Mutants of a minibinder against the RecR Toprim domain

The target is the Toprim domain of RecR, a recombination protein from Treponema pallidum.

Target sequence: GIICVVERAQDVEMMAGVGEYRGLFHVLGGVIAPLEGVGPDQLRIAALLKRLQESSVREVILALNPTVEGDTTALYVQKILANFPVIVTRLASGIP

The site combines a loop (I32 and P34 through G39) with two helical stretches, one bearing P40, D41, I45, A46, L49, K50 and Q53, the other T72, L75, Y76, K79 and I80.

Starting binder sequence: SPELEKKIDLKTNYLEILGMILDKYMRKIKAGKDRGKYIRDYKRVLEIYQENAKELEELIEELEAE

The predicted pose of the binder on its target:
């Protein structure tokens, strides 16, 4: 299976409505943003890891916006998923 | 302990990410546009980096005391 990771809940509607994606979604609830006091432990990253352990997901798509914070969040998630038997793919330009 | 080693690994990874953010801000400072804003942001992220680096040192000292 495939799970698509997005920043906010409204991104789900954009991906499902405009795109052809019909798989699972995981909403992080934000991005790593040190200046706003948001660190990795305030995002739903632990919940993502639990979902991957409890499912047959083999691919994770990172659909985060191409901002400084979005890029760094994607890299952080890629690093912590390196130990999981999943393929991690990042969308090049985010949500159109 | 394995849990302490895991905390050290996670903190190390976050410091790498903070370093990448600092590098991106430094590039914007060198580009000259909105320089004052990016200098302020750079300094604040640098403080966060330094705080996390000190926490990492404390975790390493705790591991070595075992």
């Amino acid at each position: 299976g495939i799970i698509c990771v997005v920043e906010r809940a409204q991104d789900v509607e954009m991906m499902a409505g405009v795109g052809e994606y019909r798989g699972l979604f995981h909403v992080l609830g934000g991005v790593i943003a040190p200046l706003e006091g948001v660190g990795p432990d305030q995002l739903r990253i632990a919940a993502l890891l639990k979902r991957l352990q409890e499912s047959s997901v083999r691919e994770v798509i990172l659909a985060l916006n191409p901002t400084v914070e979005g890029d760094t969040t994607a890299l952080y998630v890629q690093k912590i998923l390196a130990n999981f038997p999943v393929i991690v793919t990042r969308l090049a330009s985010g949500i159109p | 302990s394995p849990e302490l080693e895991k905390k050290i690994d996670l903190k190390t990874n976050y410091l790498e990410i903070l370093g990448m953010i600092l590098d991106k801000y430094m590039r914007k400072i060198k580009a000259g546009k909105d320089r004052g804003k990016y200098i302020r942001d750079y300094k604040r992220v640098l403080e966060i980096y330094q705080e996390n680096a000190k926490e990492l040192e404390e975790l390493i000292e705790e591991l070595e005391a075992e």

This 66-residue minibinder has no reliable pose on the target and serves as the first incumbent, meaning the best design so far. All structures and binding effects here are computed, not measured.

1. With the incumbent as the baseline, Y14V keeps predicted affinity about level. Valine, on binder helix 1, settles against target P40, but this small nonpolar contact brings no evident advantage. The mutation is not kept.

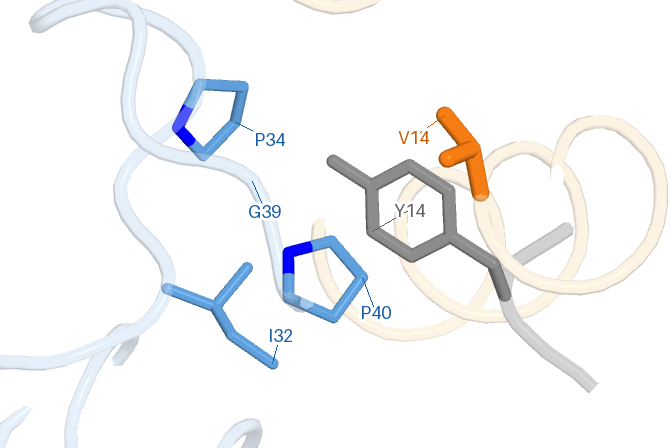
Y14V near target I32, P34, G39 and P40, with the old side chain gray, the new one orange and target residues blue. Throughout, dashed lines are the polar contacts of just the one model drawn; only those that persist from model to model count as bonds in the text.

2. R44K in binder helix 2 leaves modelled binding essentially as is. Lysine preserves the positive charge and long aliphatic stem of arginine, and lies against target L35. The incumbent stands.

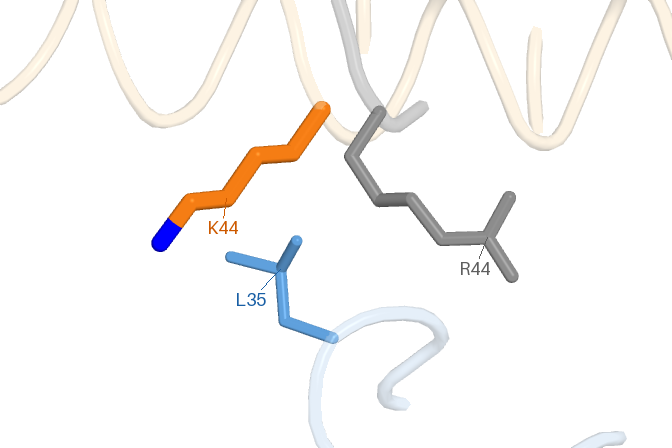
R44K beside target L35.

3. Computed against the incumbent, Y14F with E16K is flat for binding. Binder F14 rests on target G39 and P40, while K16 puts a positive charge near target K79. Packing and repulsion may offset each other, though the double mutant cannot show this. Neither mutation is kept.

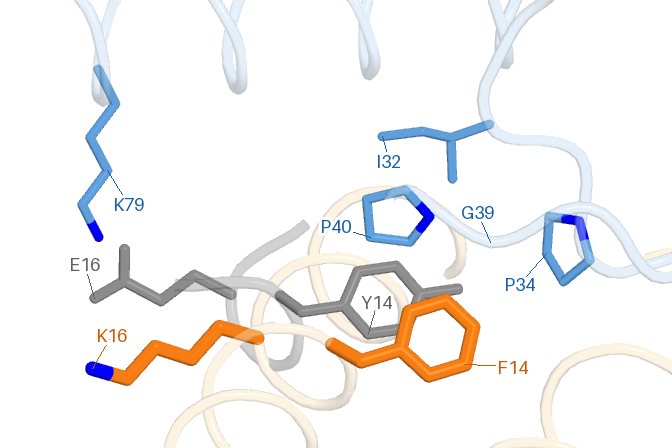
Y14F and E16K with target I32, P34, G39, P40 and K79.

4. Y25L holds predicted affinity near baseline. The leucine, late in helix 1, finds no lasting contact with the target, which may be why replacing the ring matters little. Tyrosine stays.

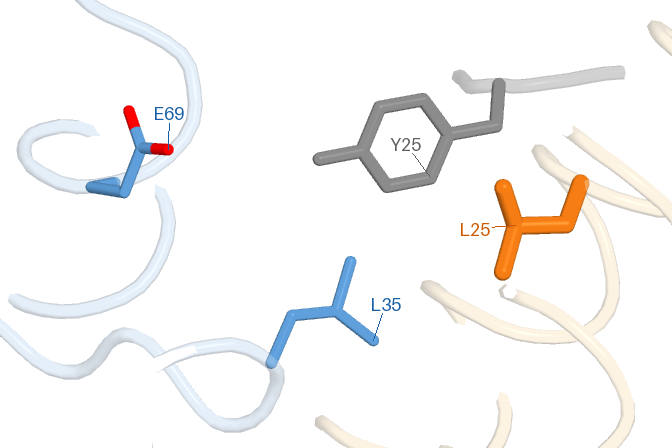
Y25L with target L35 and E69.

5. Y14L and D41E in the binder together weaken modelled binding. One removes a ring from helix 1 and the other lengthens an acidic side chain on helix 2. Neither mutant nor incumbent docks reliably, so contacts offer no explanation. Both mutations are dropped.

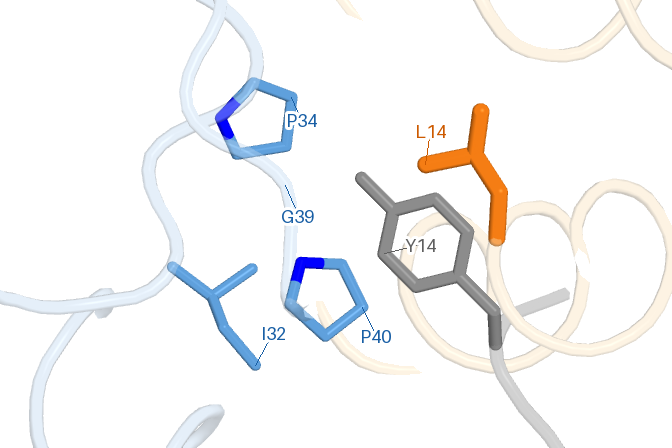
Y14L with target I32, P34, G39 and P40.

6. Computed against the incumbent, D9F is strongly positive for binding. The binder now takes a defined pose, with F9 on helix 1 against target I80. Aspartate is costly to shield from water beside a hydrophobic side chain, whereas phenylalanine can cover it favorably, which probably explains the gain. This mutant becomes the incumbent.

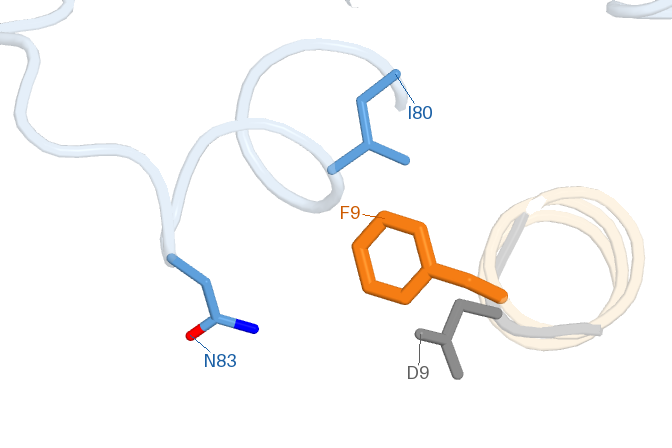
D9F near target I80 and N83, with the old binder laid onto the new pose.

7. Relative to the incumbent, binder D41Y raises predicted affinity. This helix 2 position touches target L35 before and after, but an aromatic ring is likely a better neighbor for leucine than a carboxylate. On helix 1, binder K6, L10 and Y14 gain contacts with target L49, A46 and G39 respectively, while N13 loses target Y76. The mutation is carried forward.

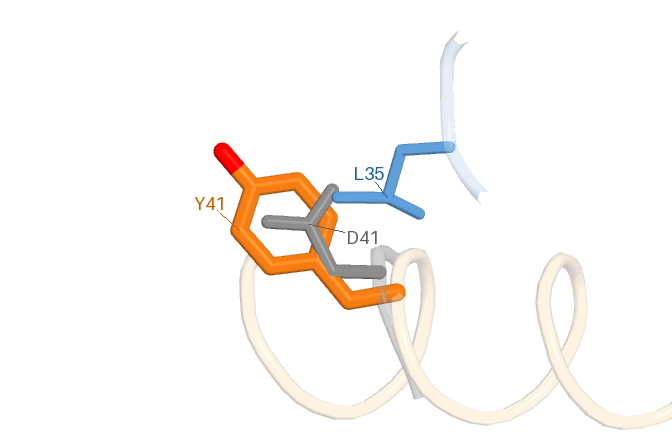
Binder D41Y beside target L35.

8. I48V in binder helix 2 strengthens modelled binding. Both side chains only graze target P34, so the contacts do not explain the gain. Valine is shorter by a methyl group and may fit more easily beside the loop. V48 joins the incumbent.

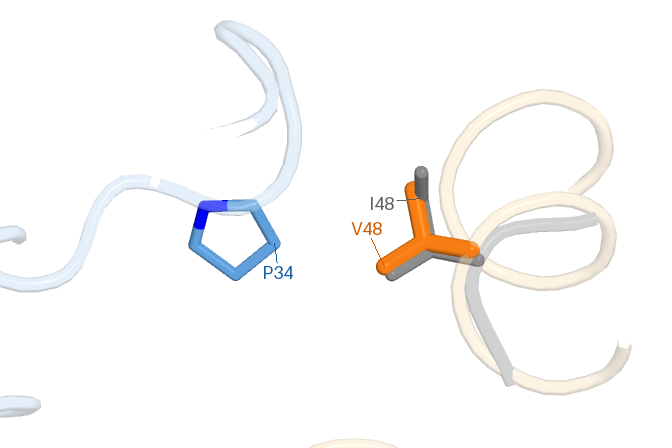
I48V beside target P34.

9. The computed outcome of L18Y is strongly negative for binding. Tyrosine on helix 1 still meets target P34, but the pose moves. Binder I17 picks up target I32, and I21 picks up P34 and T72, while binder F9 leaves target I80 and L10 leaves A46 and L49. The larger ring seems to lever the early part of helix 1 off its hydrophobic patch. Leucine stays.

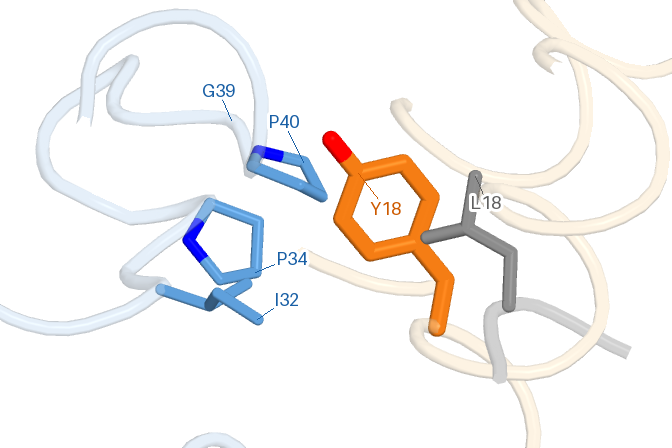
L18Y with target I32, P34, G39 and P40.

10. K6Y keeps predicted affinity close to the incumbent's. Near the start of helix 1, lysine lies along target L49, whereas tyrosine leans on target Q53 and hydrogen-bonds to it. The exchange of partners appears roughly even, and the mutant is set aside.

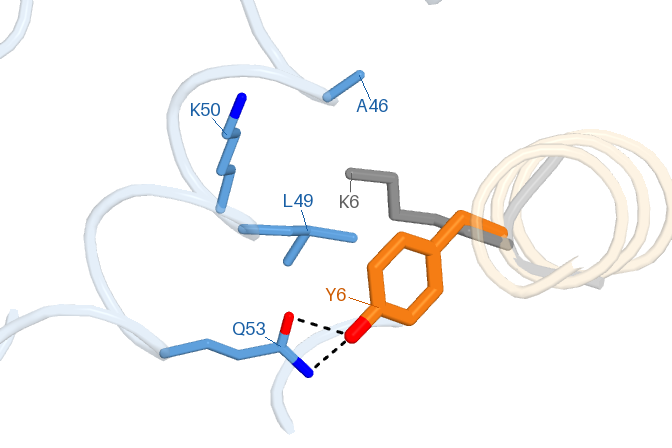
K6Y with target A46, L49, K50 and Q53.

11. E16W in binder helix 1 leaves modelled binding about where it is. Glutamate both lies against target K79 and forms a salt bridge with it; tryptophan keeps only the packing. Binder N13 gains a hydrogen bond to that lysine, and binder I17 loses touch with it. These changes may balance out. E16 remains.

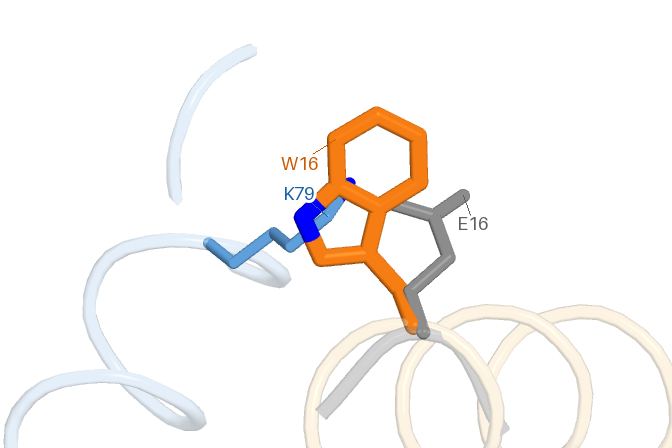
E16W beside target K79.

12. Computed against the incumbent, L10H with M20R is negative for binding. On helix 1, L10 contacts target A46, L49 and I80 and has a backbone hydrogen bond to Y76; histidine retains only I80. Binder R20 keeps methionine's contact with target L75 but brings positive charge close to K79. Binder I21 gains target P34, while N13 loses I80 and Y14 loses G39. Lost hydrophobic packing, repulsion or both could be responsible. Neither mutation is kept.

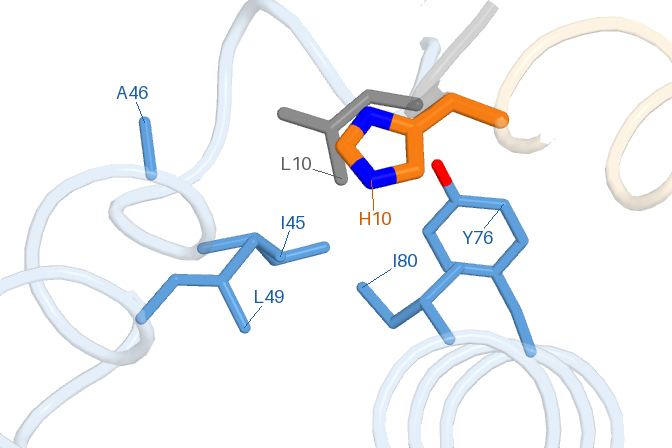
L10H with target I45, A46, L49, Y76 and I80.

13. With the current incumbent as the baseline, Y14V sharply lowers predicted affinity. Tyrosine spans target I32, G39, P40 and Y76, and with valine the binder no longer docks reliably. A short branched side chain presumably cannot bridge loop and helix. The same mutation is neutral in mutant 1, perhaps because that background has no settled interface to lose. Y14 stays.

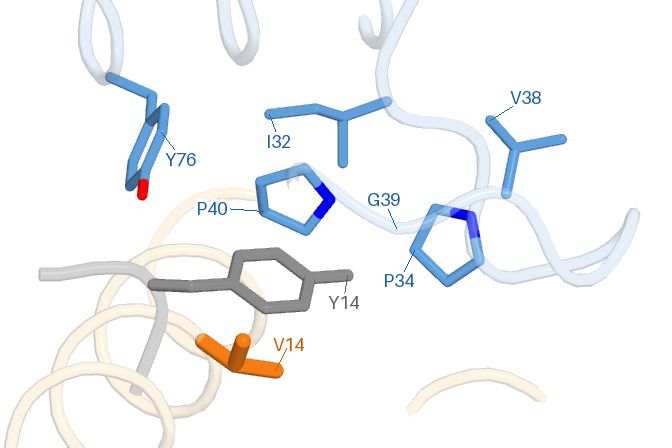
Y14V with target I32, P34, V38, G39, P40 and Y76.

14. K6M and Y25F in binder helix 1 together strengthen modelled binding. Where lysine meets only target L49, methionine also reaches A46 and K50, and binder F9 now touches L49 too. Position 25 just brushes target L35 with either ring. The contacts point to the flexible, uncharged methionine, but neither mutation is tested alone, so the credit belongs to the pair. Both are carried forward.

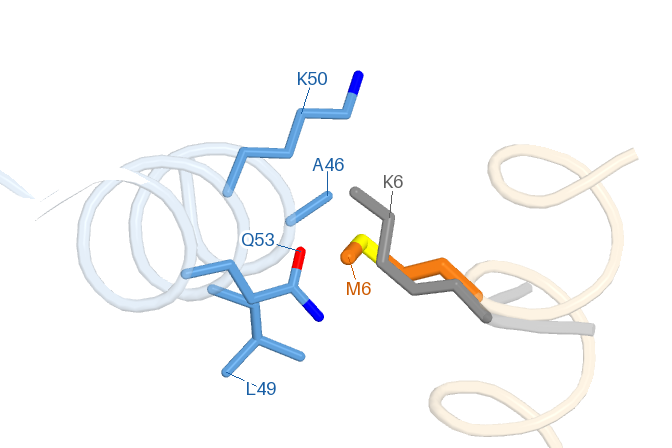
K6M with target A46, L49, K50 and Q53.

15. The computed outcome of K11Y is flat for binding. On helix 1, a salt bridge to target D41 gives way to a hydrogen bond with the same residue, and binder E55 no longer sits close to that like charge. Reduced repulsion may make up for the lost ion pair. K11 remains.

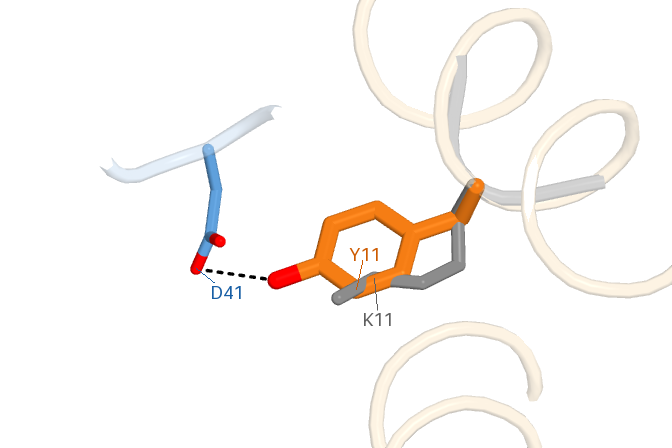
K11Y beside target D41.

16. Relative to the incumbent, V48I lowers predicted affinity. The restored isoleucine on helix 2 presses on target P34 and L35, where valine only skims P34. Binder L10 trades target L49 for Y76 and I21 gains P34 and T72, but binder L18 loses target P34 and R44 loses L35. The extra bulk may displace better contacts, and the outcome agrees with mutant 8. Valine stays.

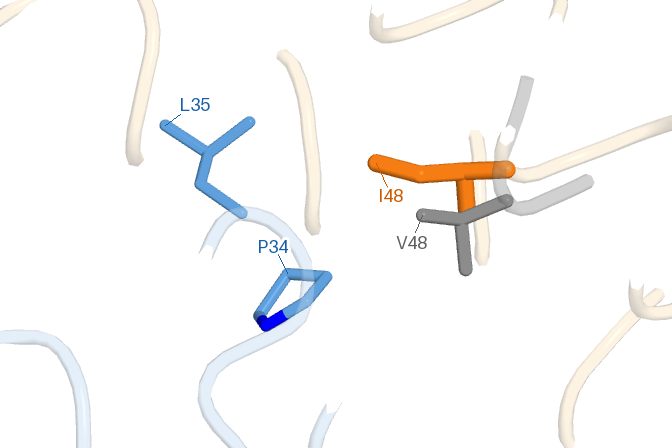
V48I with target P34 and L35.

17. Y14F in the binder weakens modelled binding. Phenylalanine keeps tyrosine's partners, target I32, G39, P40 and Y76, so local contacts do not explain why the hydroxyl matters. Elsewhere, binder I21 and L22 gain target P34 and I21 gains T72, while binder M6, L10 and L18 lose target K50, L49 and P34 respectively. That redistribution may be the cost. The mutant is dropped.

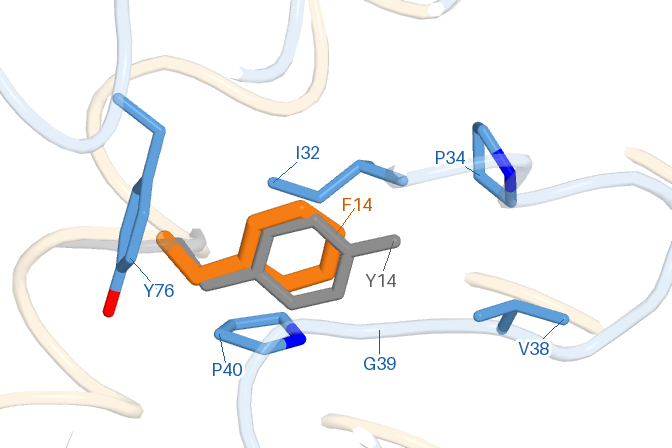
Y14F with target I32, P34, V38, G39, P40 and Y76.

18. Computed against the incumbent, M6F is negative for binding. Phenylalanine holds on to target L49 but gives up A46 and K50, and binder F9 comes off L49. A rigid ring probably follows this helical surface less well than methionine, consistent with tyrosine merely matching lysine in mutant 10. M6 stays.

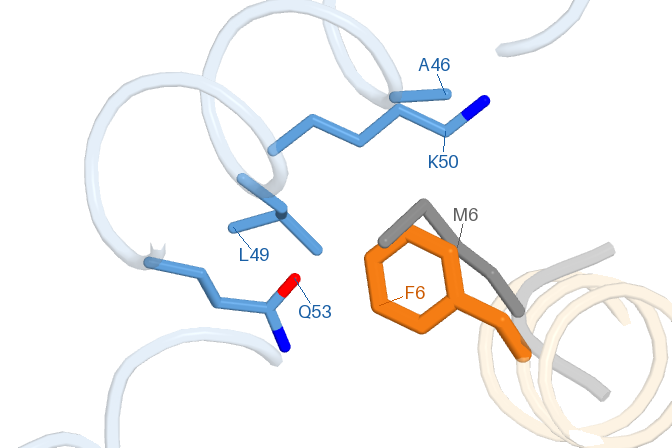
M6F with target A46, L49, K50 and Q53.

19. R44I keeps predicted affinity near baseline. Isoleucine on helix 2 lies against target L35 just as arginine does. Together with the neutral lysine of mutant 2, this suggests that aliphatic surface is enough here, with or without a charge. The incumbent stands.

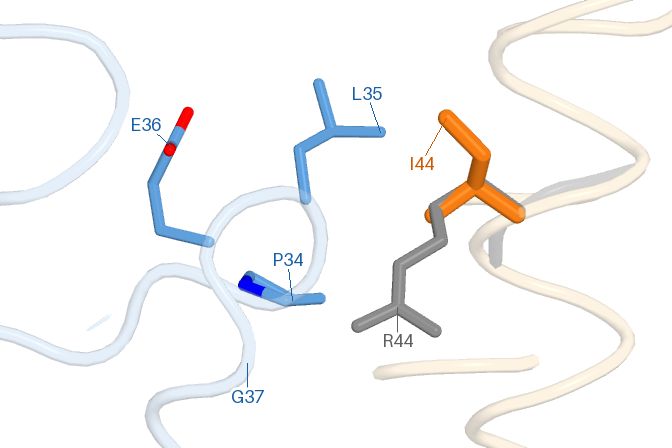
R44I with target P34, L35, E36 and G37.

The best design overall carries K6M, D9F, Y25F, D41Y and I48V. Its predicted binding is far better than that of the start, and its interface is modelled with confidence.

Final binder sequence: SPELEMKIFLKTNYLEILGMILDKFMRKIKAGKDRGKYIRYYKRVLEVYQENAKELEELIEELEAE

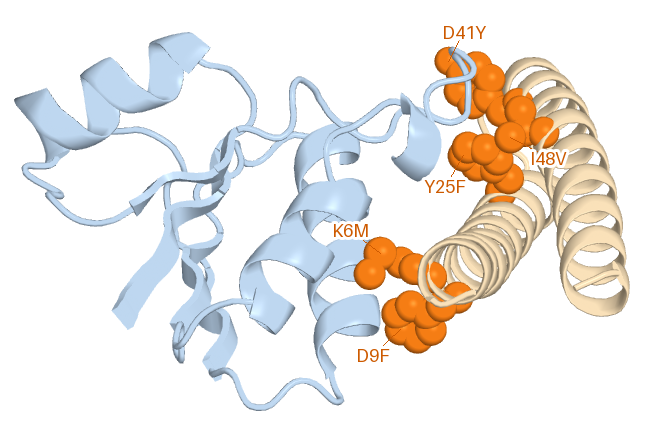
The final complex, with the target pale blue, the binder pale orange and side chains that differ from the start as orange spheres.

The predictions favor a hydrophobic face on binder helix 1 laid across the target's helices. A flexible methionine at 6, a phenylalanine at 9 and a leucine at 10 together cover target A46, L49 and I80, while binder I17 and M20 extend the face to target L75. Position 14 prefers tyrosine, linking target I32, G39 and P40 with Y76, and position 18 suits leucine against target P34. On helix 2, the models favor tyrosine at 41 against target L35, which binder R44 and V45 also touch, and a small valine at 48. Binder K11 and E16 pair with target D41 and K79, although an aromatic replacement is tolerated at either, as is isoleucine at 44.

The predictions argue against aspartate at binder positions 9 and 41, extra bulk at 18 or 48, phenylalanine in place of M6, and trimming Y14 once the interface has formed. They also disfavor combining a polar histidine at 10 with an arginine at 20, next to target K79.